# What a RelE-Family Toxin Asks of a Nanobody

The target is mRNA interferase RelE/StbE from Pseudomonadota, a member of a family of bacterial toxins that cut messenger RNA. The sequence shown may be one domain of it.

Target sequence: MKTYELKFRKNALKEWNRLDATVRRQLSRKLMERLVEPRVESARLSDMPGCYKIKLVASGYRLIYQVIDGELVVLVIAIGKREADAAYRKAHIRLK

Starting nanobody: QVQLVESGGGVVQAGGSLRLSCAASGSISDQDIVAWYRQAPGNVRRLVAAIRIVIDQINYEDSVRGRFTISRDNAENTVSLQMNSLKPEDTAIYYCNVRSPYGDTGGSSDSWGQGTQVTVSS

The two are predicted to dock like this:
């Protein structure tokens, strides 16, 4: 059984650390699932190859990660609230 | 690079207990994973227990679950492994390991100690 390693970009880890505990727990549970099966088609971001999202409907948070198969890494790129596509915009900038 | 020094190994009879300690030269609160591995003679190094700090998860190898407890103390910069109900098959060199949360290039993400011997006699 392969399990991907979880890694963060520096700014994404800062965003993670500012989350309240409830949001962090919810994202952690979803991330653990993605470390086993990271490529979820319904979560794919069409204009960012290899990137996927996790959404928390109640809190409005989104987390964007990149899958790096050659290294078996799930790399968290950005975390933000749904408003103004904050996480999406951050991830797009950080990947360029 | 964090330097790690293990201690607390020794010889103990089956059913006994030992507490391993790992002292780190740098802050372990900046790491994602702190872990104990072990290597028995003639075998590969295997994970025993890990704390995944960033996502707040603790994992144990099946054979030690319920007998071993991993913990960390941020103030003392230490990682500990409490080993209860020891069995002869727990005999191994135990290694402390820390890994970085960052996925940037360069910089080694792994630091290892030199190991401490645990021997469990019948």

Residues are numbered straight along each chain as shown, so the nanobody numbers follow no antibody numbering scheme.

Every structure and every outcome here comes from computation, not from the bench; whether any of these designs truly binds is unknown.

What does the site look like? On the target, strand residues E5, L6, K7 and F8 lie near helix residues K10, L13, W16, N17, S28, L31, M32 and L35. The surface is thus mixed: a greasy area built from L6, F8, L13, W16, L31, M32 and L35, with charged side chains from E5, K7, R9 and K10 close by.

How does the starting nanobody meet it? In CDR2, binder V54 rests on target F8, L13 and W16, and its backbone hydrogen-bonds to W16. Binder I55 sits against target L6, W16, S28 and M32, while binder Q57 touches M32. In CDR3, binder R99 forms a salt bridge with target E5. The backbones of binder S100, P101 and G103 hydrogen-bond to the K7–F8 strand, P101 also meets L13, and Y102 lies over K10 and L13.

Each variant is compared with the baseline, meaning the best design so far. Try to guess each answer before reading on.

## 1. V54I

What happens when the valine at CDR2 position 54 becomes isoleucine, one carbon larger?

Result: V54I ranks better than the starting design and becomes the baseline. Binder I54 still rests on target F8 and W16, but gives up the contact with L13 and the backbone hydrogen bond to W16. Elsewhere, binder Q31 now reaches L13 and binder R52 lies along L6 and L35, while CDR3 loses its backbone bonds from S100 and P101. The contacts cut both ways, so they explain the gain only in part; a slightly larger greasy side chain probably suits this greasy area.

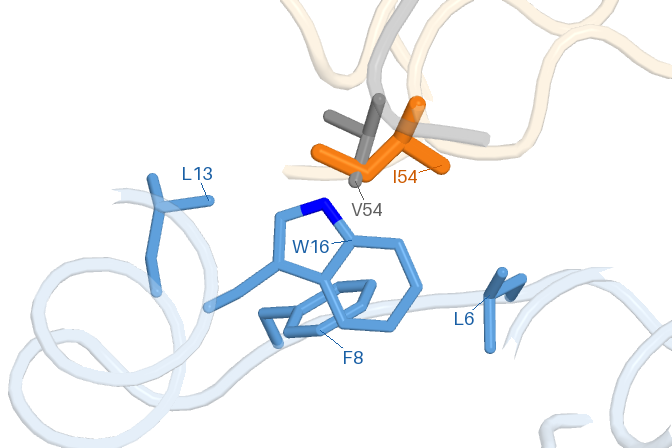
Close-up of V54I with target residues L6, F8, L13 and W16 in blue, the old side chain in gray and the new one in orange. Here and below, any dashes link polar atoms that lie close in one sampled model; the text counts only contacts that most of the models share.

## 2. P101L

In CDR3, what does leucine do in place of the proline at position 101?

Result: P101L is far inferior to the baseline by the score, and the baseline stands. Binder P101 makes only light contact with target E5 and K7, so little is there to lose. The model of the variant is too uncertain to show what L101 would touch. The contacts do not explain the size of this drop.

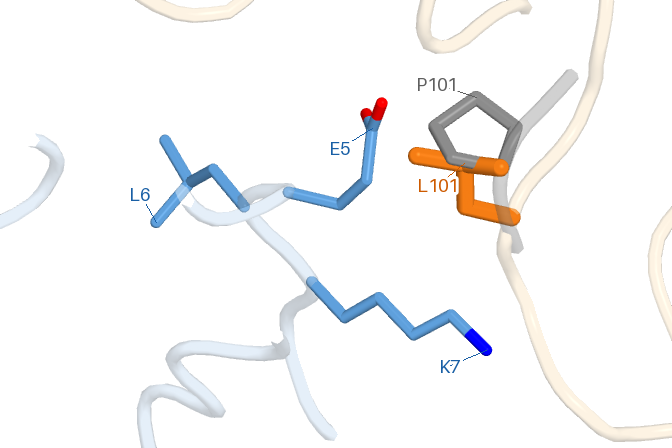
Close-up of P101L with target residues E5, L6 and K7.

## 3. I55S

What if the isoleucine at CDR2 position 55 is replaced by serine, which is small and polar?

Result: predicted binding is far weaker, and the baseline is kept. Binder I55 is surrounded by target L6, W16, S28, L31 and M32, a largely greasy set of neighbors. With serine, the modelling settles on no trustworthy arrangement. The likely reason is that serine is too small and too polar to replace what isoleucine offers these residues.

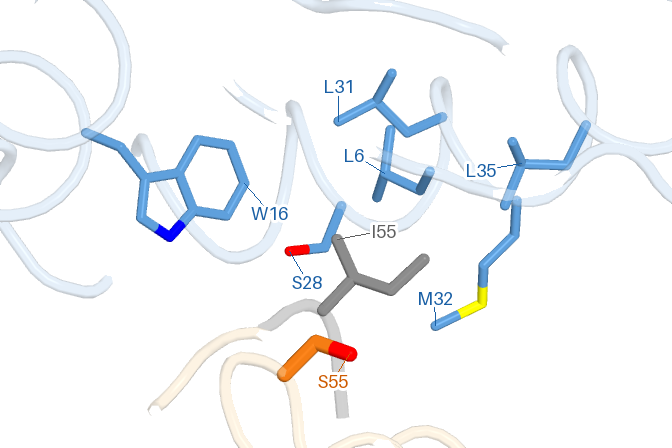
Close-up of I55S, laid onto the baseline's pose, with target residues L6, W16, S28, L31, M32 and L35.

## 4. I55T

Does threonine, bulkier than serine but still carrying a hydroxyl, do the job at position 55?

Result: I55T ranks far worse than the baseline, which does not change. The contacts at stake are again those of binder I55 with target L6, W16, S28, L31 and M32, and again no reliable pose emerges. Threonine is branched like isoleucine, but it is shorter and more polar, which probably costs it greasy contact here.

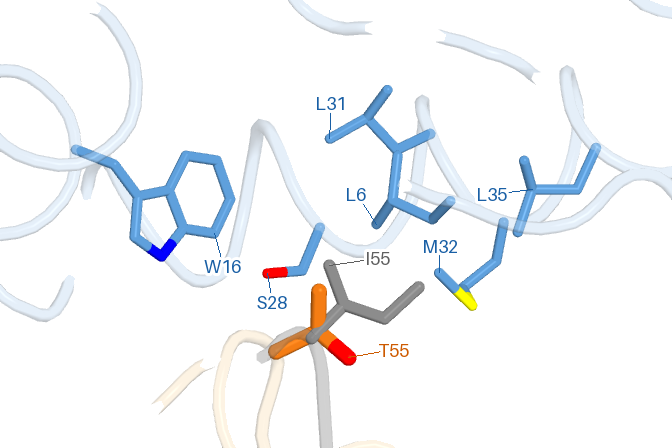
Close-up of I55T with target residues L6, W16, S28, L31, M32 and L35.

## 5. I55D and Y102A

Now two substitutions at once: aspartate at CDR2 position 55, and alanine for the tyrosine at CDR3 position 102. What is the combined effect?

Result: the pair is predicted to bind far worse, so the baseline stays in place. Binder I55 has its greasy neighbors on the target, L6, W16, L31 and M32, along with S28; binder Y102 rests on target K7. Neither new side chain can be placed with confidence. A negative charge among greasy residues is a plausible culprit, but the two substitutions were not separated, so the blame cannot be divided.

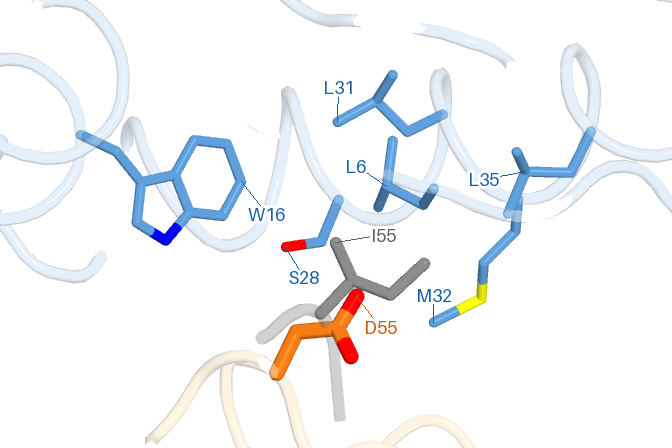
Close-up of I55D, laid onto the baseline's pose, with target residues L6, W16, S28, L31, M32 and L35.

## 6. D30Q

In CDR1, what changes when the aspartate at position 30 becomes glutamine, which is longer and uncharged?

Result: D30Q is far superior to the baseline by the score and becomes the new baseline, joining V54I. Binder D30 only grazes target N17, whereas Q30 hydrogen-bonds to it. Glutamine's extra length and neutral amide probably suit this polar neighbor better than a short, charged side chain does.

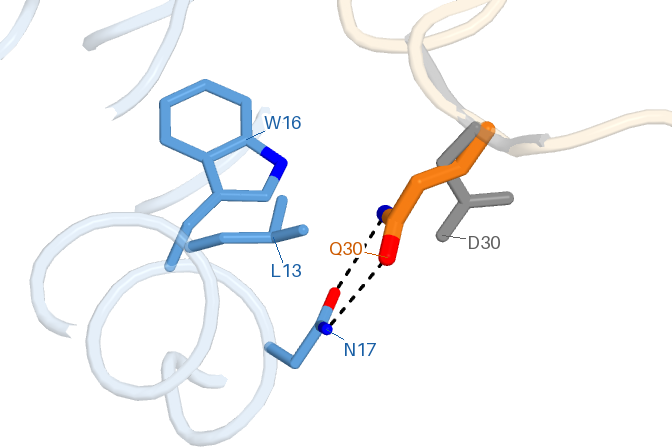
Close-up of D30Q with target residues L13, W16 and N17.

## 7. I54G

What does position 54 do with no side chain at all, when isoleucine becomes glycine?

Result: this variant is expected to hurt binding badly, and the baseline carries on unchanged. Binder I54 covers target F8 and W16. Glycine has nothing to cover them with, and the model finds no dependable placement for the variant. Loss of greasy contact is the simplest inference.

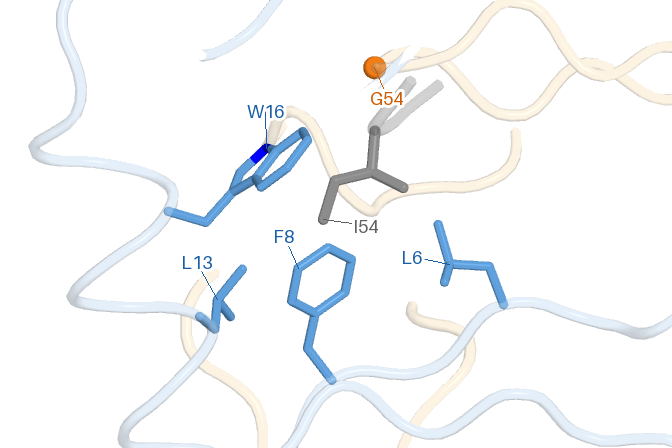
Close-up of I54G with target residues L6, F8, L13 and W16.

## 8. Q31R

Next door in CDR1, how does the glutamine at position 31 compare with arginine, which is longer and positively charged?

Result: Q31R ranks far worse, and the baseline holds. Yet the contact list is not bare. Binder Q31 rests on target L13; R31 instead hydrogen-bonds to N17, and CDR3 regains backbone bonds from S100 to K7 and from P101 to F8. But the whole pose shifts, Q30 loses its own hydrogen bond to N17, and R52 leaves L6 and L35. Arginine's size and charge may be what disturbs the arrangement, though the contacts alone do not settle it.

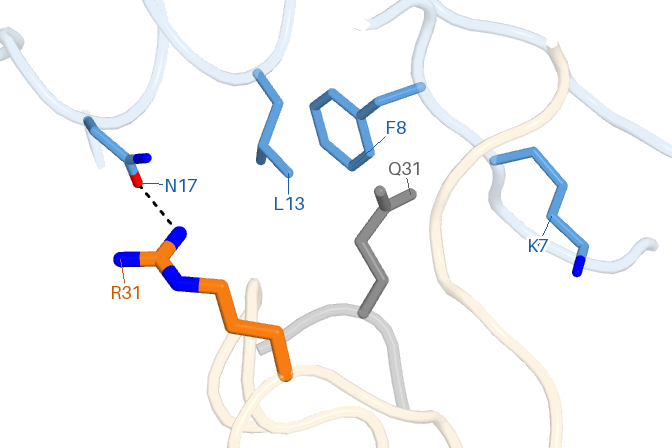
Close-up of Q31R with target residues K7, F8, L13 and N17.

## 9. I55P

Proline is greasy but rigid. Can it stand in for the isoleucine at position 55?

Result: predicted binding is much weaker with I55P, and the baseline remains. Binder I55 still has target L6, W16, S28, L31 and M32 around it, and with proline the modelling again yields no pose worth reading. So greasiness alone does not seem to be enough; proline's smaller, rigid ring probably cannot fill the same space.

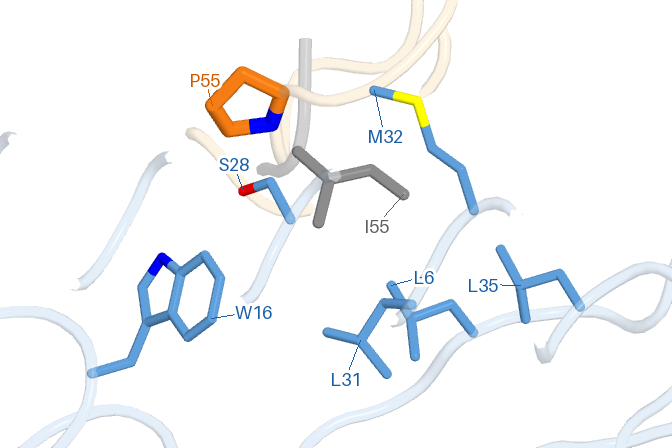
Close-up of I55P, laid onto the baseline's pose, with target residues L6, W16, S28, L31, M32 and L35.

## 10. Q31D

If position 31 takes a negative charge instead, with a shorter aspartate, what follows?

Result: Q31D is inferior by the score, plainly though not drastically, and the baseline is retained. Binder Q31's contact with target L13 disappears, and D31 finds no lasting partner. The pose moves: Q30 loses N17, and R52 swaps L6 and L35 for M32. New contacts from binder I33 to E5 and from L47 to T3 do not make up the difference. A short, charged side chain is probably a poor match for greasy L13.

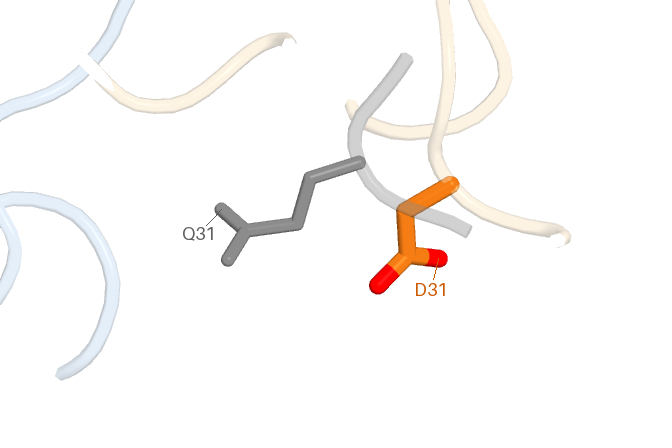
Close-up of Q31D, with the earlier binder laid onto the new pose and no target residue close enough to be drawn.

## 11. Q57W

At the far end of CDR2, what does a large aromatic tryptophan do in place of the glutamine at position 57?

Result: Q57W ranks worse than the baseline, which stays as it is. Locally the change looks favorable: binder Q57 touches target M32, and W57 touches both M32 and L35. Across the interface, however, Q31 loses its contact with L13. Tryptophan's bulk may cost more than it brings, but the contacts do not clearly account for the result.

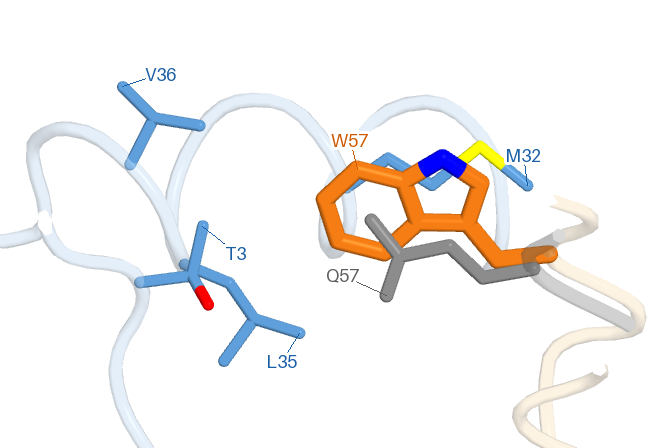
Close-up of Q57W with target residues T3, M32, L35 and V36.

## 12. R52D

What if the arginine at CDR2 position 52 becomes aspartate, which is shorter and of opposite charge?

Result: the variant is predicted to bind far worse, and the baseline is not replaced. Binder R52 lies along target L6 and L35, a reminder that a long charged residue can also make greasy contact through its carbon chain. No convincing pose appears for D52. Aspartate is probably too short to make that contact.

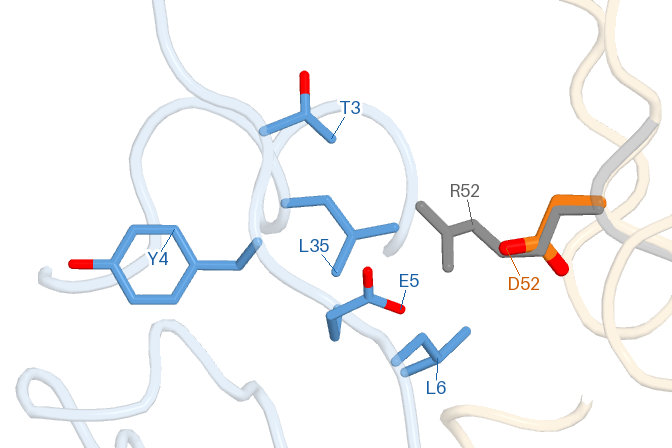
Close-up of R52D, laid onto the baseline's pose, with target residues T3, Y4, E5, L6 and L35.

## 13. Q31V and P101R

Two substitutions together: valine at CDR1 position 31 and arginine at CDR3 position 101. Where does that lead?

Result: the double variant is far inferior by the score, so the baseline continues. Binder Q31 loses target L13, and V31 gains nothing steady. Binder P101 rests on K7, while R101 makes only slight contact with L13. The pose shifts, costing Q30 its bond to N17 and R52 its contact with L6, even as I54 regains L13 and its backbone bond to W16, and I55 reaches F8. Arginine beside positively charged K7 may be unwelcome, but the pair cannot be untangled.

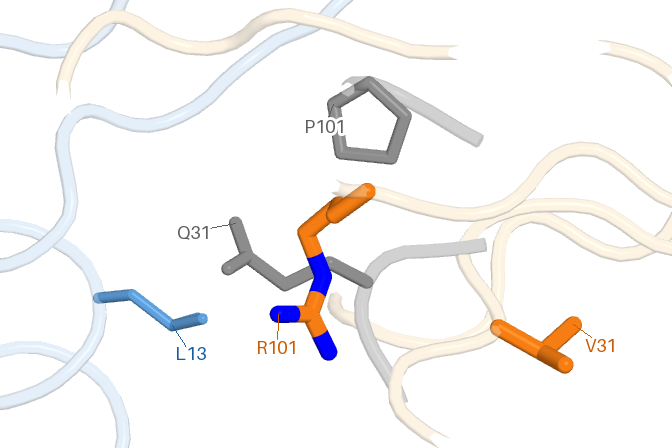
Close-up of P101R and Q31V, with the earlier binder laid onto the new pose and target residue L13 drawn.

## 14. I54N

Does position 54 accept asparagine, which has a side chain of fair size but a polar one?

Result: I54N is expected to hurt, and by a wide margin; the baseline is unchanged. Binder I54 sits against target F8 and W16, and the model offers no firm position for N54. Polarity is the likely problem, since asparagine brings an amide to two aromatic neighbors that isoleucine meets with greasy surface.

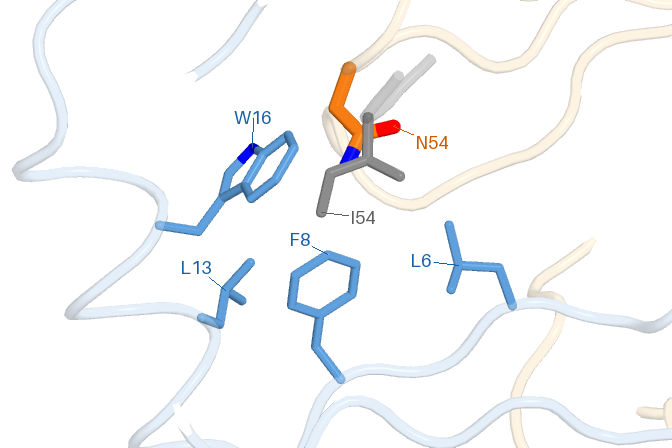
Close-up of I54N, laid onto the baseline's pose, with target residues L6, F8, L13 and W16.

## 15. Q30L

Leucine is greasy and cannot hydrogen-bond through its side chain. What does it do at position 30?

Result: predicted binding is far weaker, and the baseline keeps its place. Binder Q30's hydrogen bond to target N17 goes, and L30 finds no steady contact of its own. This happens even though CDR3 gains backbone bonds from S100 to K7 and from P101 to F8, plus contact between Y102 and K10. The loss of a polar partner for N17 probably matters, but a longer contact list clearly does not guarantee a better rank.

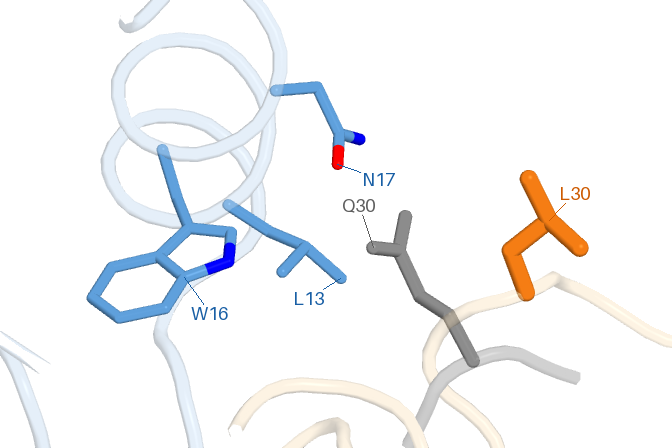
Close-up of Q30L with target residues L13, W16 and N17.

## 16. P101L and Y102D

In CDR3, leucine goes in at position 101 and aspartate at position 102, side by side. How does the pair fare?

Result: the pair ranks better, and both substitutions enter the baseline beside V54I and D30Q. Binder P101 rests on target K7; L101 reaches both E5 and K7. Binder Y102 only brushes F8, and D102 only brushes K7. Further along, binder D104 now rests on R9 and its side chain hydrogen-bonds to the backbone of K10, while Q31 gains F8. An added negative charge may suit this positively charged stretch. The credit belongs to the pair: P101L failed alone on an earlier baseline, and Y102D has no test of its own.

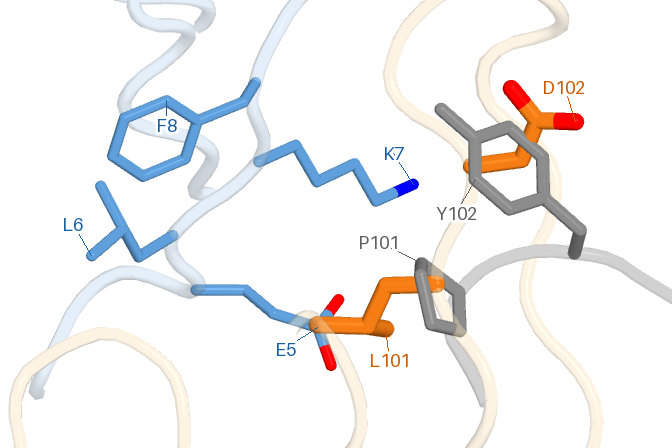
Close-up of P101L and Y102D with target residues E5, L6, K7 and F8.

## 17. Q30D and Q31M

Two neighbors in CDR1 change together: aspartate returns at position 30, and methionine enters at 31. What is the outcome?

Result: this variant ranks far worse, leaving the baseline as it was. Binder Q30 rests on target L13 and hydrogen-bonds to N17; Q31 rests on F8 and L13, and its side chain hydrogen-bonds to the backbone of F8. Neither D30 nor M31 holds a steady contact. Gains elsewhere, including a salt bridge from D104 to R9, do not compensate. Methionine cannot make Q31's side-chain hydrogen bond, and aspartate is shorter than Q30, but the shares of blame are unknown.

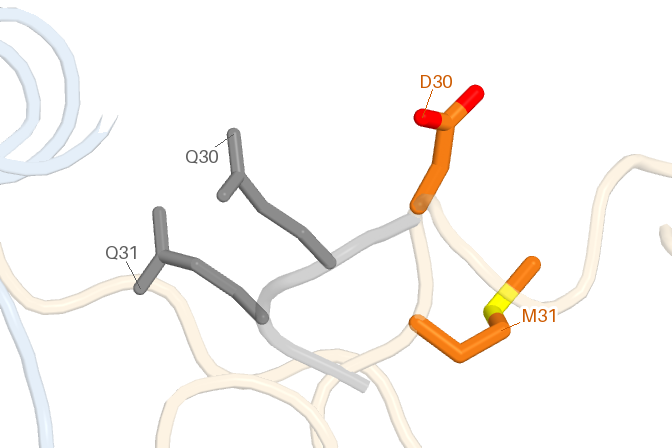
Close-up of Q31M and Q30D, with the earlier binder laid onto the new pose and no target residue close enough to be drawn.

## 18. D56L and G103A

One substitution in each of two loops: leucine at CDR2 position 56 and alanine at CDR3 position 103. Does the pair help or hurt?

Result: it is predicted to bind worse, by a plain margin, and the baseline stays. Position 56 makes only slight contact with target M32 before and after. Binder G103 lightly meets K7, F8, R9 and L75, whereas A103 settles on K7 alone. Meanwhile Q31 loses F8, D104 loses R9, and the backbone of G106 loses its hydrogen bond to K7. Alanine's extra bulk may disturb CDR3, but the pair leaves that unproven.

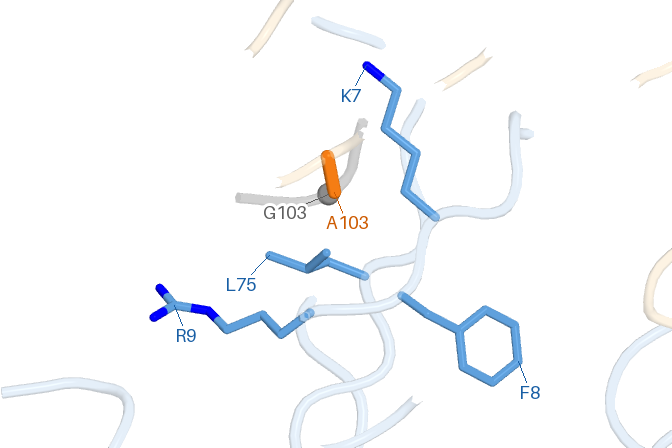
Close-up of G103A with target residues K7, F8, R9 and L75.

## 19. Q31Y

What does tyrosine, large and aromatic, do at position 31?

Result: Q31Y is far inferior by the score and is not carried forward. Binder Q31 rests on target F8 and L13 and bonds through its side chain to the backbone of F8. For Y31 the model gives no placement to rely on. Tyrosine is probably too bulky for the space that glutamine occupies.

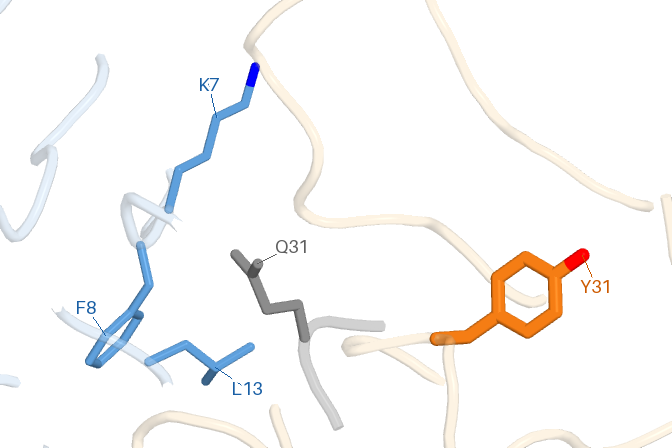
Close-up of Q31Y, laid onto the baseline's pose, with target residues K7, F8 and L13.

## What this target wants from a binder

The overall best design carries V54I, D30Q, P101L and Y102D, and ranks far better than the start.

Final nanobody: QVQLVESGGGVVQAGGSLRLSCAASGSISQQDIVAWYRQAPGNVRRLVAAIRIIIDQINYEDSVRGRFTISRDNAENTVSLQMNSLKPEDTAIYYCNVRSLDGDTGGSSDSWGQGTQVTVSS

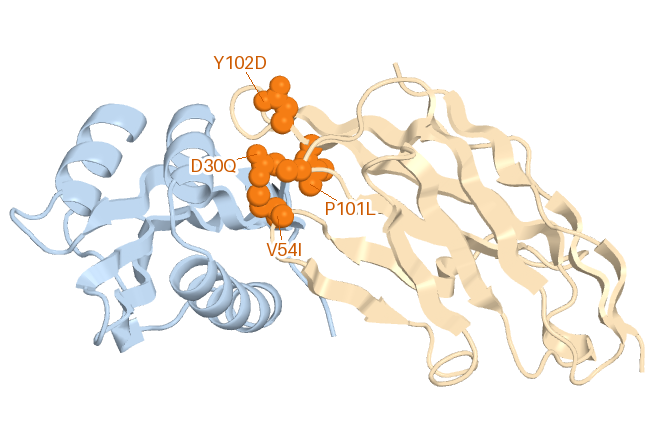
The whole final complex, with the target in pale blue, the binder in pale orange and the side chains that differ from the start as orange spheres.

What do the predictions favor? First, a greasy CDR2 center. Binder position 55, facing target L6, W16, S28 and M32, favors isoleucine: serine, threonine and proline each fall far behind, as does aspartate in a pair. Position 54, against F8 and W16, favors isoleucine over valine, and both glycine and asparagine do badly. Position 52 favors a long arginine lying along L6 and L35, though only aspartate was tried against it. At position 57, glutamine ranks above tryptophan.

Second, neutral polar side chains in CDR1. Position 30 favors glutamine, which can hydrogen-bond to N17; leucine loses heavily, and aspartate ranks far below glutamine in the direct comparison. Position 31 also favors glutamine. Arginine, aspartate and tyrosine each rank lower there, and valine and methionine appear only in losing pairs.

Third, a CDR3 suited to a charged edge. In the final model, binder R99 pairs with target E5, D104 meets R9 and K10, and the backbones of G106 and G107 hydrogen-bond to K7; none of these four positions was varied. Leucine at 101 with aspartate at 102 is favored as a pair, not as two proven single gains.

What is best avoided, then? The predictions speak against polar or undersized side chains at 54 and 55, and against trading away either CDR1 glutamine. They also warn against judging a variant by its contact count, since several gain contacts and still rank lower.